# A minibinder for hydroxypyruvate isomerase YgbM

This site on the bacterial hydroxypyruvate isomerase YgbM mixes lysines and acidic residues with polar loops and a few nonpolar side chains. A binder has to cover the nonpolar patches while finding partners for the polar groups it shields from water, and a charge that suits one neighbour may repel the next.

Target sequence: MPRKESIIANAAAGWPRAAQAQEEAPMQRKGNIKHSVCQWCYNNVPFEELCAFAKEIGIEAMDLIKPADWPVLQKHGLICSMTPCNSIAKGLNRVENHDECLANIRKAIDATAEAGFPNVICFSGNRDGMSDDEGLRNCAAALKRIAPYAEEKGVTICMELLNSKINHKGYMCDHTAWGAALCEQVGSPRVKLLYDIYHMQIMEGDIVNTIRQFIRHIGHIHTGGVPGRAEIDETQELYYPAIMRAIVETGYKGYVAQEFKPKRDALPSLKQAIDICDV

Starting binder, 93 residues: MKITKEELQEIVDAVAAVVDDEDVTDIQDVIDLLEEQDGEVYEKLEEVIDDDEYFYKALEDDGAWNAYQEVAEGGDKDAFVELLEFIAEAYEE

Here is the predicted structure of the unmutated complex.
Amino acid sequence: MPRKESIIANAAAGWPRAAQAQEEAPMQRKGNIKHSVCQWCYNNVPFEELCAFAKEIGIEAMDLIKPADWPVLQKHGLICSMTPCNSIAKGLNRVENHDECLANIRKAIDATAEAGFPNVICFSGNRDGMSDDEGLRNCAAALKRIAPYAEEKGVTICMELLNSKINHKGYMCDHTAWGAALCEQVGSPRVKLLYDIYHMQIMEGDIVNTIRQFIRHIGHIHTGGVPGRAEIDETQELYYPAIMRAIVETGYKGYVAQEFKPKRDALPSLKQAIDICDV
Amino acid sequence: MKITKEELQEIVDAVAAVVDDEDVTDIQDVIDLLEEQDGEVYEKLEEVIDDDEYFYKALEDDGAWNAYQEVAEGGDKDAFVELLEFIAEAYEE
Repeated sequence: MPRKESIIANAAAGWPRAAQAQEEAPMQRKGNIKHSVCQWCYNNVPFEELCAFAKEIGIEAMDLIKPADWPVLQKHGLICSMTPCNSIAKGLNRVENHDECLANIRKAIDATAEAGFPNVICFSGNRDGMSDDEGLRNCAAALKRIAPYAEEKGVTICMELLNSKINHKGYMCDHTAWGAALCEQVGSPRVKLLYDIYHMQIMEGDIVNTIRQFIRHIGHIHTGGVPGRAEIDETQELYYPAIMRAIVETGYKGYVAQEFKPKRDALPSLKQAIDICDV
Repeated sequence: MKITKEELQEIVDAVAAVVDDEDVTDIQDVIDLLEEQDGEVYEKLEEVIDDDEYFYKALEDDGAWNAYQEVAEGGDKDAFVELLEFIAEAYEE
């Protein structure tokens, strides 16, 4: 039988009892980790259903949502924690890409700032014969051109660390130290890294120490099980509670976005990951 | 972008054939093999992905967007064929 409060809420809202269930308070999380999720890993779940579930379990944001879909996020009380921009293959390590890539980054910064959202993604590009030193110089040159605008708008540009061993052969920004050196050369508080735990376990491991060492350059974090970019659980080699505690201990204030491909029921798997990572 | 819908379908077919090769495991392998086997089609593919106005406009379609994310974030070579198929279906000369 419905509770008296449910009946009253339905009358006040002016819509059927099924709609009332959407008004339940979100799960209370500890507040030490700002939870997000990468929508692309959940393409088999209708987007608005994913938004509603994410909010219910205490997720605050979603990554890589195109601006046209931001009204749906905001309807559910969510934000976009990482604005998509450019492609991995057309990266900043090539000078000929700079004008086009930076124009796109500027547009993404404008949309992000107008919405009050925090971050825009960018990419190094592939080596394709280019040395790490030359690529670093070229990426730094591009980012130095746009950093003052990012600072003016209060939006952070994050270069993503990806593995070049399995998923993104040839990708240049595939080691944290290289990415950190890039951030040092640019010298802007609005140019940082997206530290992807899945990718960096594959390339270099030493996750907790690396996060501690380079936290000043980390603006955003992705997760994922290893091996297989699978669920966060006891079958995976990384112990996420320890990683998350280390992140909290650094004073990191950004988001942590779940980026795994569920092999089991998608929504229970997402909730499990949030439960484990909420330290 | 100055490419016909027929030429776009030729790109899709060529990429699909390359993806089936047992030595091709990721997007970079697809690109490398395509360039080696059919440099003319490879150059046309580059024109498609380098045309930011057209390419990103095509991604307004949800199916194209989802396939693109599987390629970009997942490195999924099979999703690359799907992405190009969406682009080809949506293309207006």

All structures and changes in binding described here were predicted by computation, and none was checked by measurement. Each round modified the best design so far, and replacements were carried forward only where stated.

## The Lys169 loop and the Asn86–Lys90 loop of the target

Round 1 changed binder Gln28 to Thr, and the variant came out far behind in the prediction. From helix 2, the glutamine had hydrogen-bonded to target Asn126 and rested against Lys169. The variant could not be placed reliably, but the shorter, branched threonine probably lacked the reach for that bond.

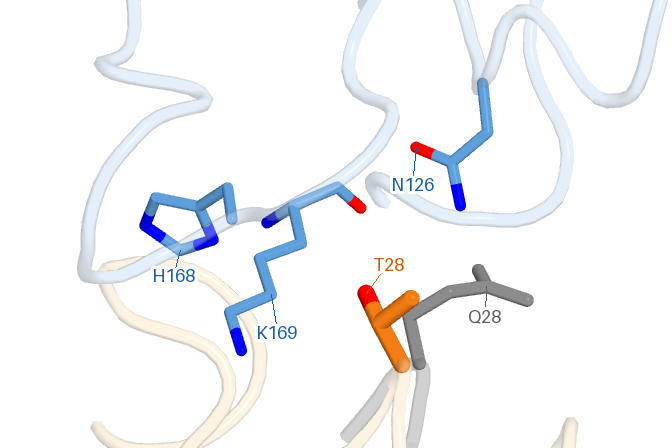
Gln28 to Thr, overlaid on the earlier pose, with the old side chain in gray, the new one in orange and target Asn126, His168 and Lys169 in blue. These views use one predicted model apiece and draw its polar contacts as dashes; the text counts only contacts that most of the models share.

In round 2, Tyr56 to Asn in binder helix 4 was predicted to bind better and was kept. Tyrosine had lain against target Asn86 and hydrogen-bonded to the Ser87 backbone, whereas asparagine only grazed Asn86. These reduced contacts do not explain the gain.

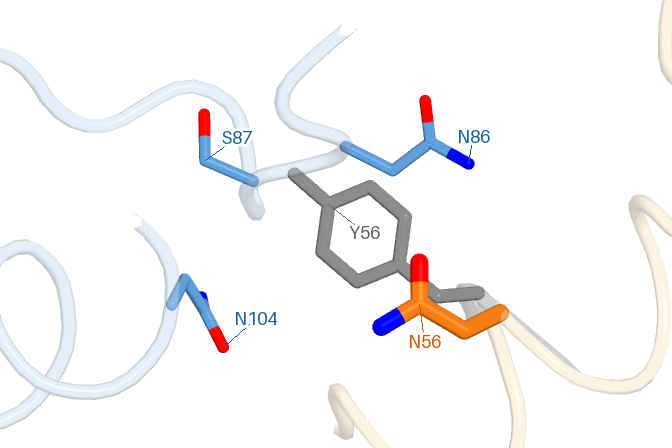
Tyr56 to Asn, with target Asn86, Ser87 and Asn104.

Round 3 tried Asp50 to Ser in binder helix 3, which was predicted to be harmful. Aspartate had packed against target Lys90 and formed a salt bridge with it, while serine offered only a hydrogen bond from its backbone. The lost charge pair apparently outweighed new contacts elsewhere, from binder Tyr68 to target Ser87 and from binder Glu70 to target Asn43.

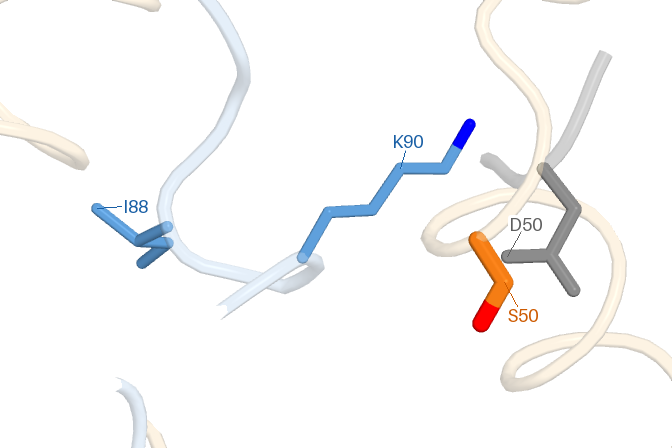
Asp50 to Ser, with target Ile88 and Lys90.

Round 4 combined Asp29 to Glu in binder helix 2 with Glu73 to Trp in helix 5, giving a much poorer predicted binder. Asp29 had formed a salt bridge with target Lys169. Glu73 had lain against target Trp40 and Leu64, its backbone hydrogen-bonded to His168 and Arg229. No dependable pose emerged. A bulky indole may have crowded the site, or the longer acid may have paired poorly with the lysine, but the two effects could not be separated.

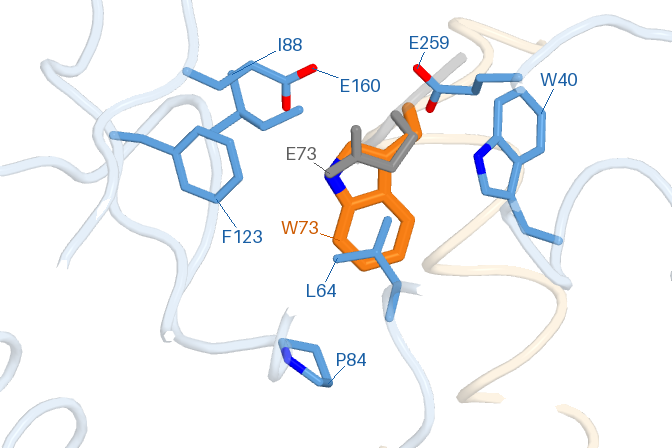
Glu73 to Trp, with target residues including Trp40, Leu64, Phe123, Glu160 and Glu259.

Round 5 paired Asp26 to Asn, in a binder loop, with Asp50 to Ser. The pair came out ahead in the prediction, and both were carried forward. Asn26 still touched target Lys169 but gave up the salt bridge, and binder Thr25 lost its hydrogen bond to that lysine. Ser50 packed against target Lys90 and bonded to it through its own backbone. Since Ser50 alone had fallen behind, the gain pointed to Asn26, at least alongside Ser50, although the contacts do not show why.

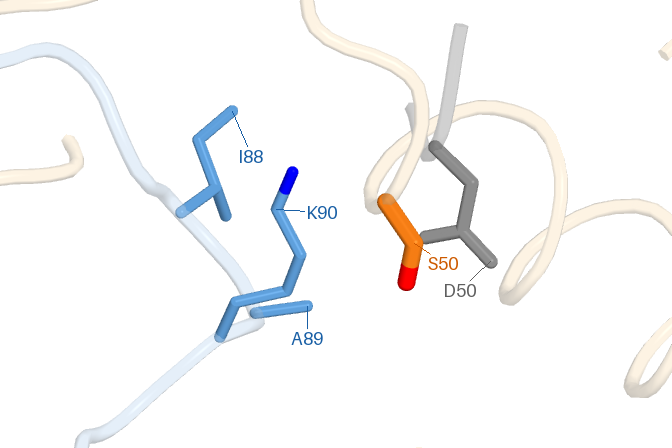
Asp50 to Ser, with target Ile88, Ala89 and Lys90.

## Binder helix 5 and the edge near target Glu100

In round 6, Tyr68 to Gln in binder helix 5 was predicted to be severely damaging. The tyrosine had covered target Asn86 and Ile88 and hydrogen-bonded to the Ser87 backbone. The variant's position on the target was uncertain. Glutamine can form hydrogen bonds too, but presumably could not replace the broad face of the ring.

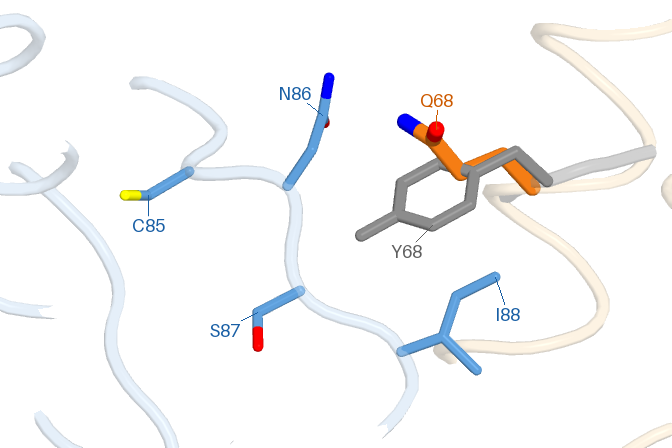
Tyr68 to Gln, overlaid on the earlier pose beside target Cys85, Asn86, Ser87 and Ile88.

Round 7 introduced Asn66 to Thr in binder helix 5 and Gly75 to Asn in the following loop, and the design was predicted to bind far worse. Asn66 had rested on target Asn43, while Gly75 had only brushed target Asn167 and His168. There was no trustworthy model of the new complex. Threonine often suits helices poorly, and glycine allows turns that most residues resist, so either replacement could have been responsible.

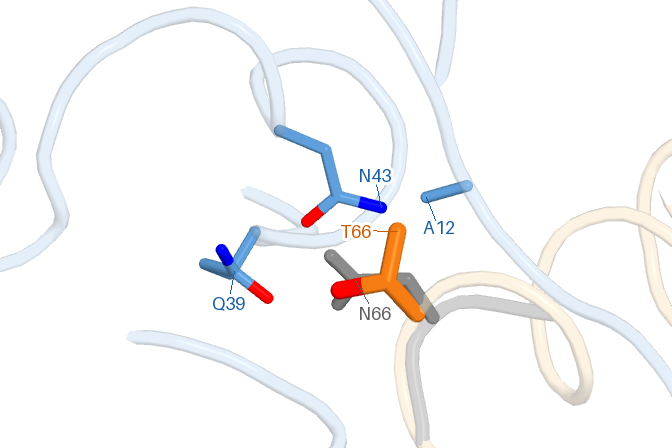
Asn66 to Thr, with target Ala12, Gln39 and Asn43.

Round 8 changed only binder Asn66 to His, which fell far behind in the prediction. No reliable pose showed what became of the contact with target Asn43. The ring may have been too large for a spot that held a small amide.

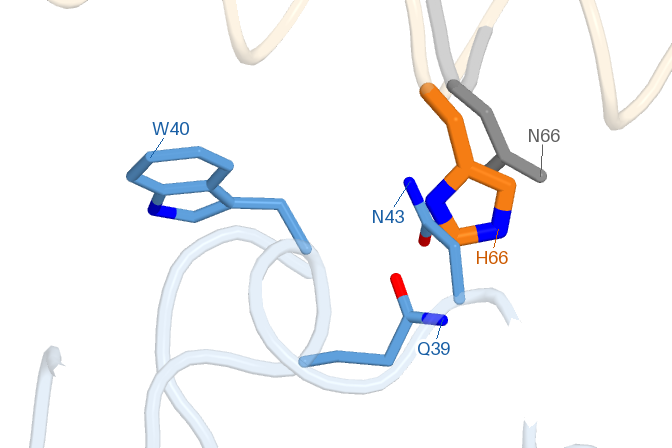
Asn66 to His, overlaid on the earlier pose beside target Gln39, Trp40 and Asn43.

Asp52 to Tyr in binder helix 4, tried in round 9, was predicted to be very harmful. Aspartate had hydrogen-bonded to target Asn104 and, through its backbone, to Glu100, whose negative charge lay close to its own. Tyrosine removed that like-charge pairing, yet the variant could not be placed with confidence, suggesting too little room for an aromatic ring.

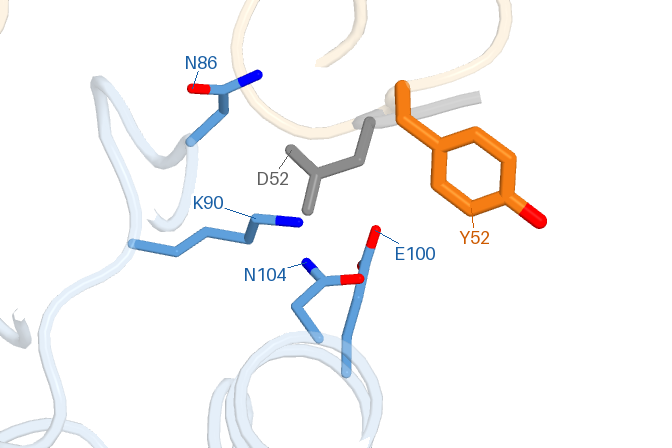
Asp52 to Tyr, overlaid on the earlier pose beside target Asn86, Lys90, Glu100 and Asn104.

Round 10 made two binder replacements, Asn26 to Ile and Glu73 to Gly, and produced a far poorer predicted binder. Ile26 left target Lys169 and just reached Ile166. Gly73 retained the backbone bond to target Arg229 but lost the one to His168, along with the packing on Trp40 and Leu64. Removing the acid near target Glu160 and Glu259 evidently did not compensate, nor did a new hydrogen bond from binder Glu70 to target Asn43. Neither replacement was tested alone.

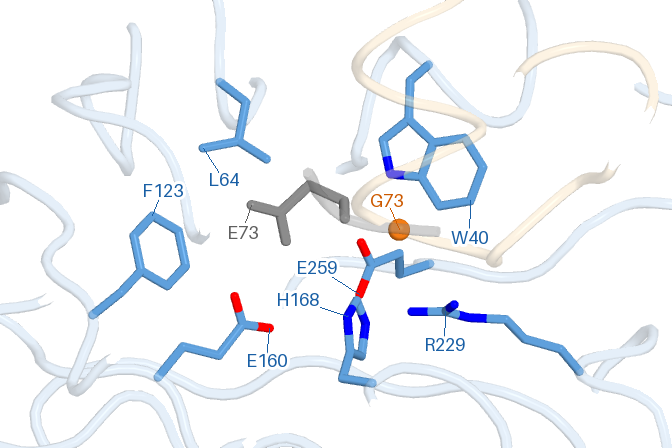
Glu73 to Gly, with target residues including Trp40, Leu64, His168 and Arg229.

In round 11, binder Asp52 to Glu was predicted to be tolerated, with about the same standing, and was not kept. Glutamate preserved the hydrogen bond to target Asn104 and traded the backbone bond to Glu100 for packing, while binder Val71 gained contact with target Ile88. The like charges remained close, which may be why little changed.

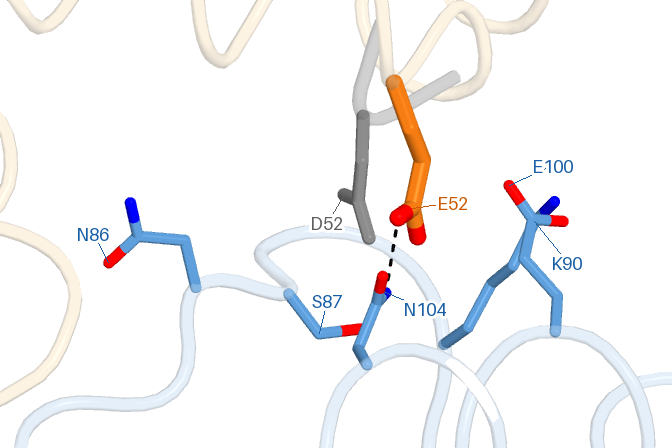
Asp52 to Glu, with target Asn86, Ser87, Lys90, Glu100 and Asn104.

With binder Tyr68 to Leu, the round 12 design was predicted to bind much worse. It had no convincing pose. Leucine is nonpolar, but lacks both the flat ring that covered target Asn86 and Ile88 and a hydroxyl for the Ser87 backbone. Together with the glutamine result, this suggested that the position needed more than polarity or hydrophobicity alone.

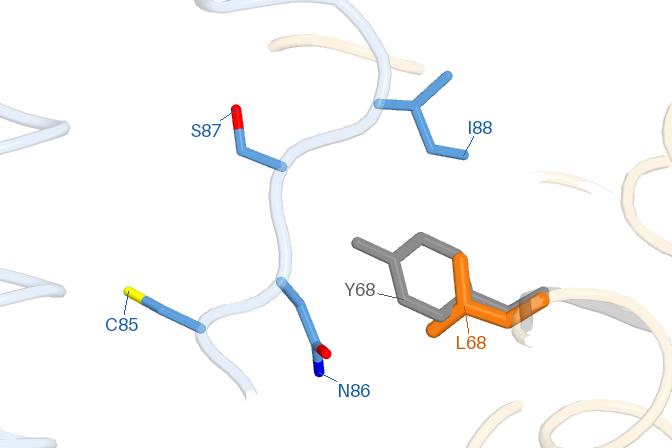
Tyr68 to Leu, overlaid on the earlier pose beside target Cys85, Asn86, Ser87 and Ile88.

Round 13 took binder Asp52 to Gly, a replacement predicted to be advantageous and carried forward. Glycine gave up the bond to target Asn104 but kept the backbone bond to Glu100, now without a repelling charge. Binder Gln69 also gained contact with target Leu64, and binder Leu83 with target Ile88. Across the variants at this position, removing the charge seemed to help provided no bulk was added.

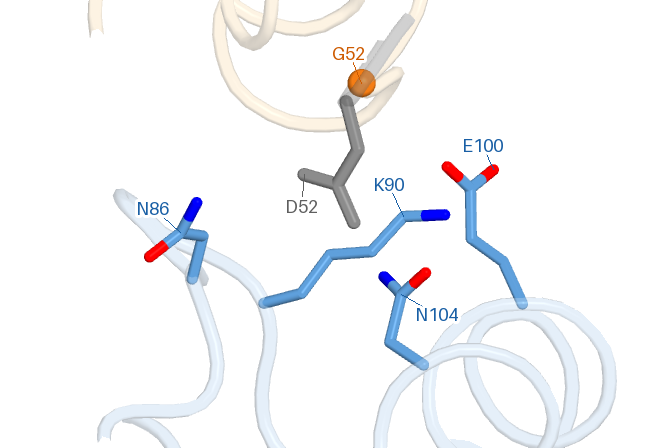
Asp52 to Gly, with target Asn86, Lys90, Glu100 and Asn104.

## Around target Trp40, Glu100 and Ile88

In round 14, Glu70 to His in binder helix 5 was predicted to be helpful and was retained. Both side chains lay against target Trp40, but histidine lost the salt bridge to Lys261. Its ring may have suited the tryptophan better, though the contacts alone do not account for the gain.

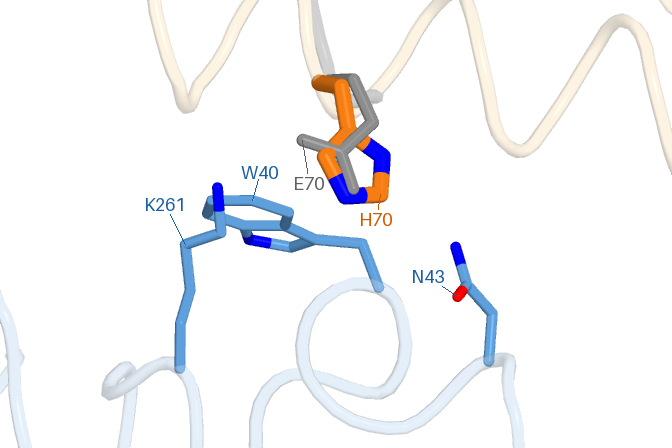
Glu70 to His, with target Trp40, Asn43 and Lys261.

Round 15 changed Asp51 to Asn in a binder loop, which was predicted to be harmless but no better, so Asp51 stayed. The aspartate had sat near the like charge of target Glu100, and asparagine made no consistent contact. Any repulsion from this loop was probably minor.

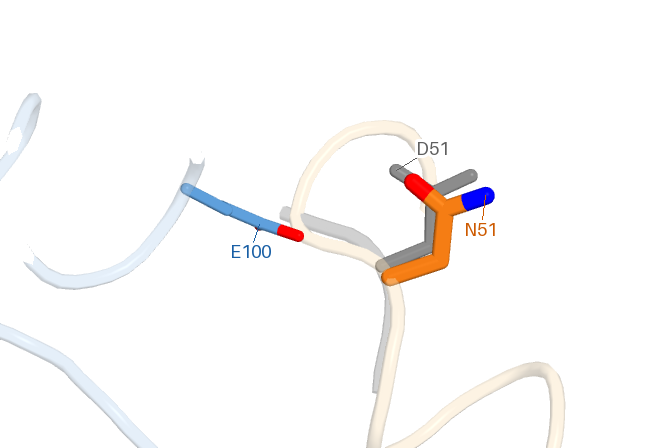
Asp51 to Asn, with target Glu100.

Phe55 to Leu in binder helix 4 came out behind in the prediction in round 16. Phenylalanine had rested on target Ile88, and leucine touched Asn86 and Ser87 as well. However, binder Tyr68 exchanged its packing on target Ile88 for Ser87. Backbone hydrogen bonds from binder Ile49 to target Ala89 and from binder Glu60 to target Lys66 also disappeared. The larger ring may have held its neighbours in place.

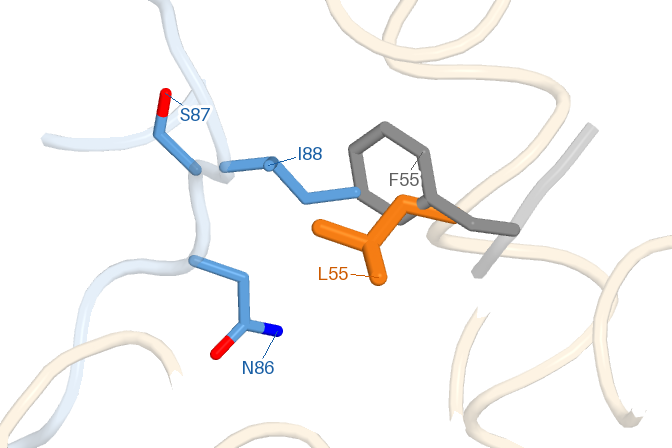
Phe55 to Leu, with target Asn86, Ser87 and Ile88.

## The whole interface

The best design overall came from round 14 and was predicted to bind far better than the start. It carried Asp26 to Asn, Asp50 to Ser, Asp52 to Gly, Tyr56 to Asn and Glu70 to His.

Final binder: MKITKEELQEIVDAVAAVVDDEDVTNIQDVIDLLEEQDGEVYEKLEEVISDGEYFNKALEDDGAWNAYQHVAEGGDKDAFVELLEFIAEAYEE

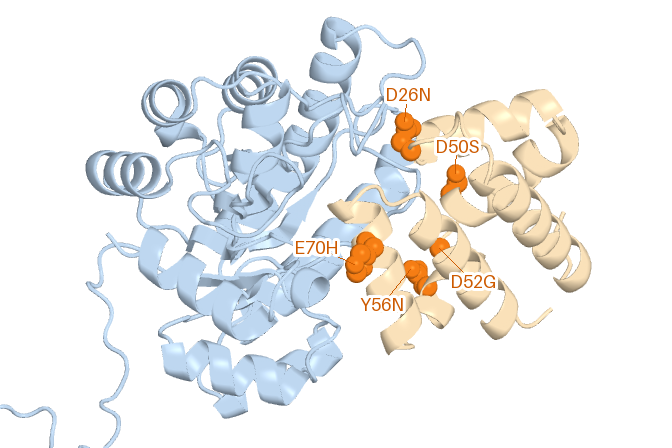
The final complex, with the target in pale blue, the binder in pale orange and side chains that differ from the start as orange spheres.

The predictions favored aromatic side chains at binder positions 55 and 68 against target Ile88, with Tyr68 also bonding to the Ser87 backbone. They favored amides at binder Gln28, facing target Asn126 and Lys169, and at binder Asn66, facing target Asn43. Binder Gln69, His70 and Glu73 covered target Trp40, with histidine preferred over glutamate at 70. Binder Asp29 paired with target Lys169, and binder Asp62 and Trp65 met target Lys66, but these three, like Gln69 and Glu73, were never varied alone.

Elsewhere on the binder, the predictions favored glycine at 52, asparagine at 56 and, alongside Ser50, asparagine at 26. They argued against introducing Ser50 by itself, putting rings at 52 or 66, shortening Gln28, or removing the rings at 55 and 68.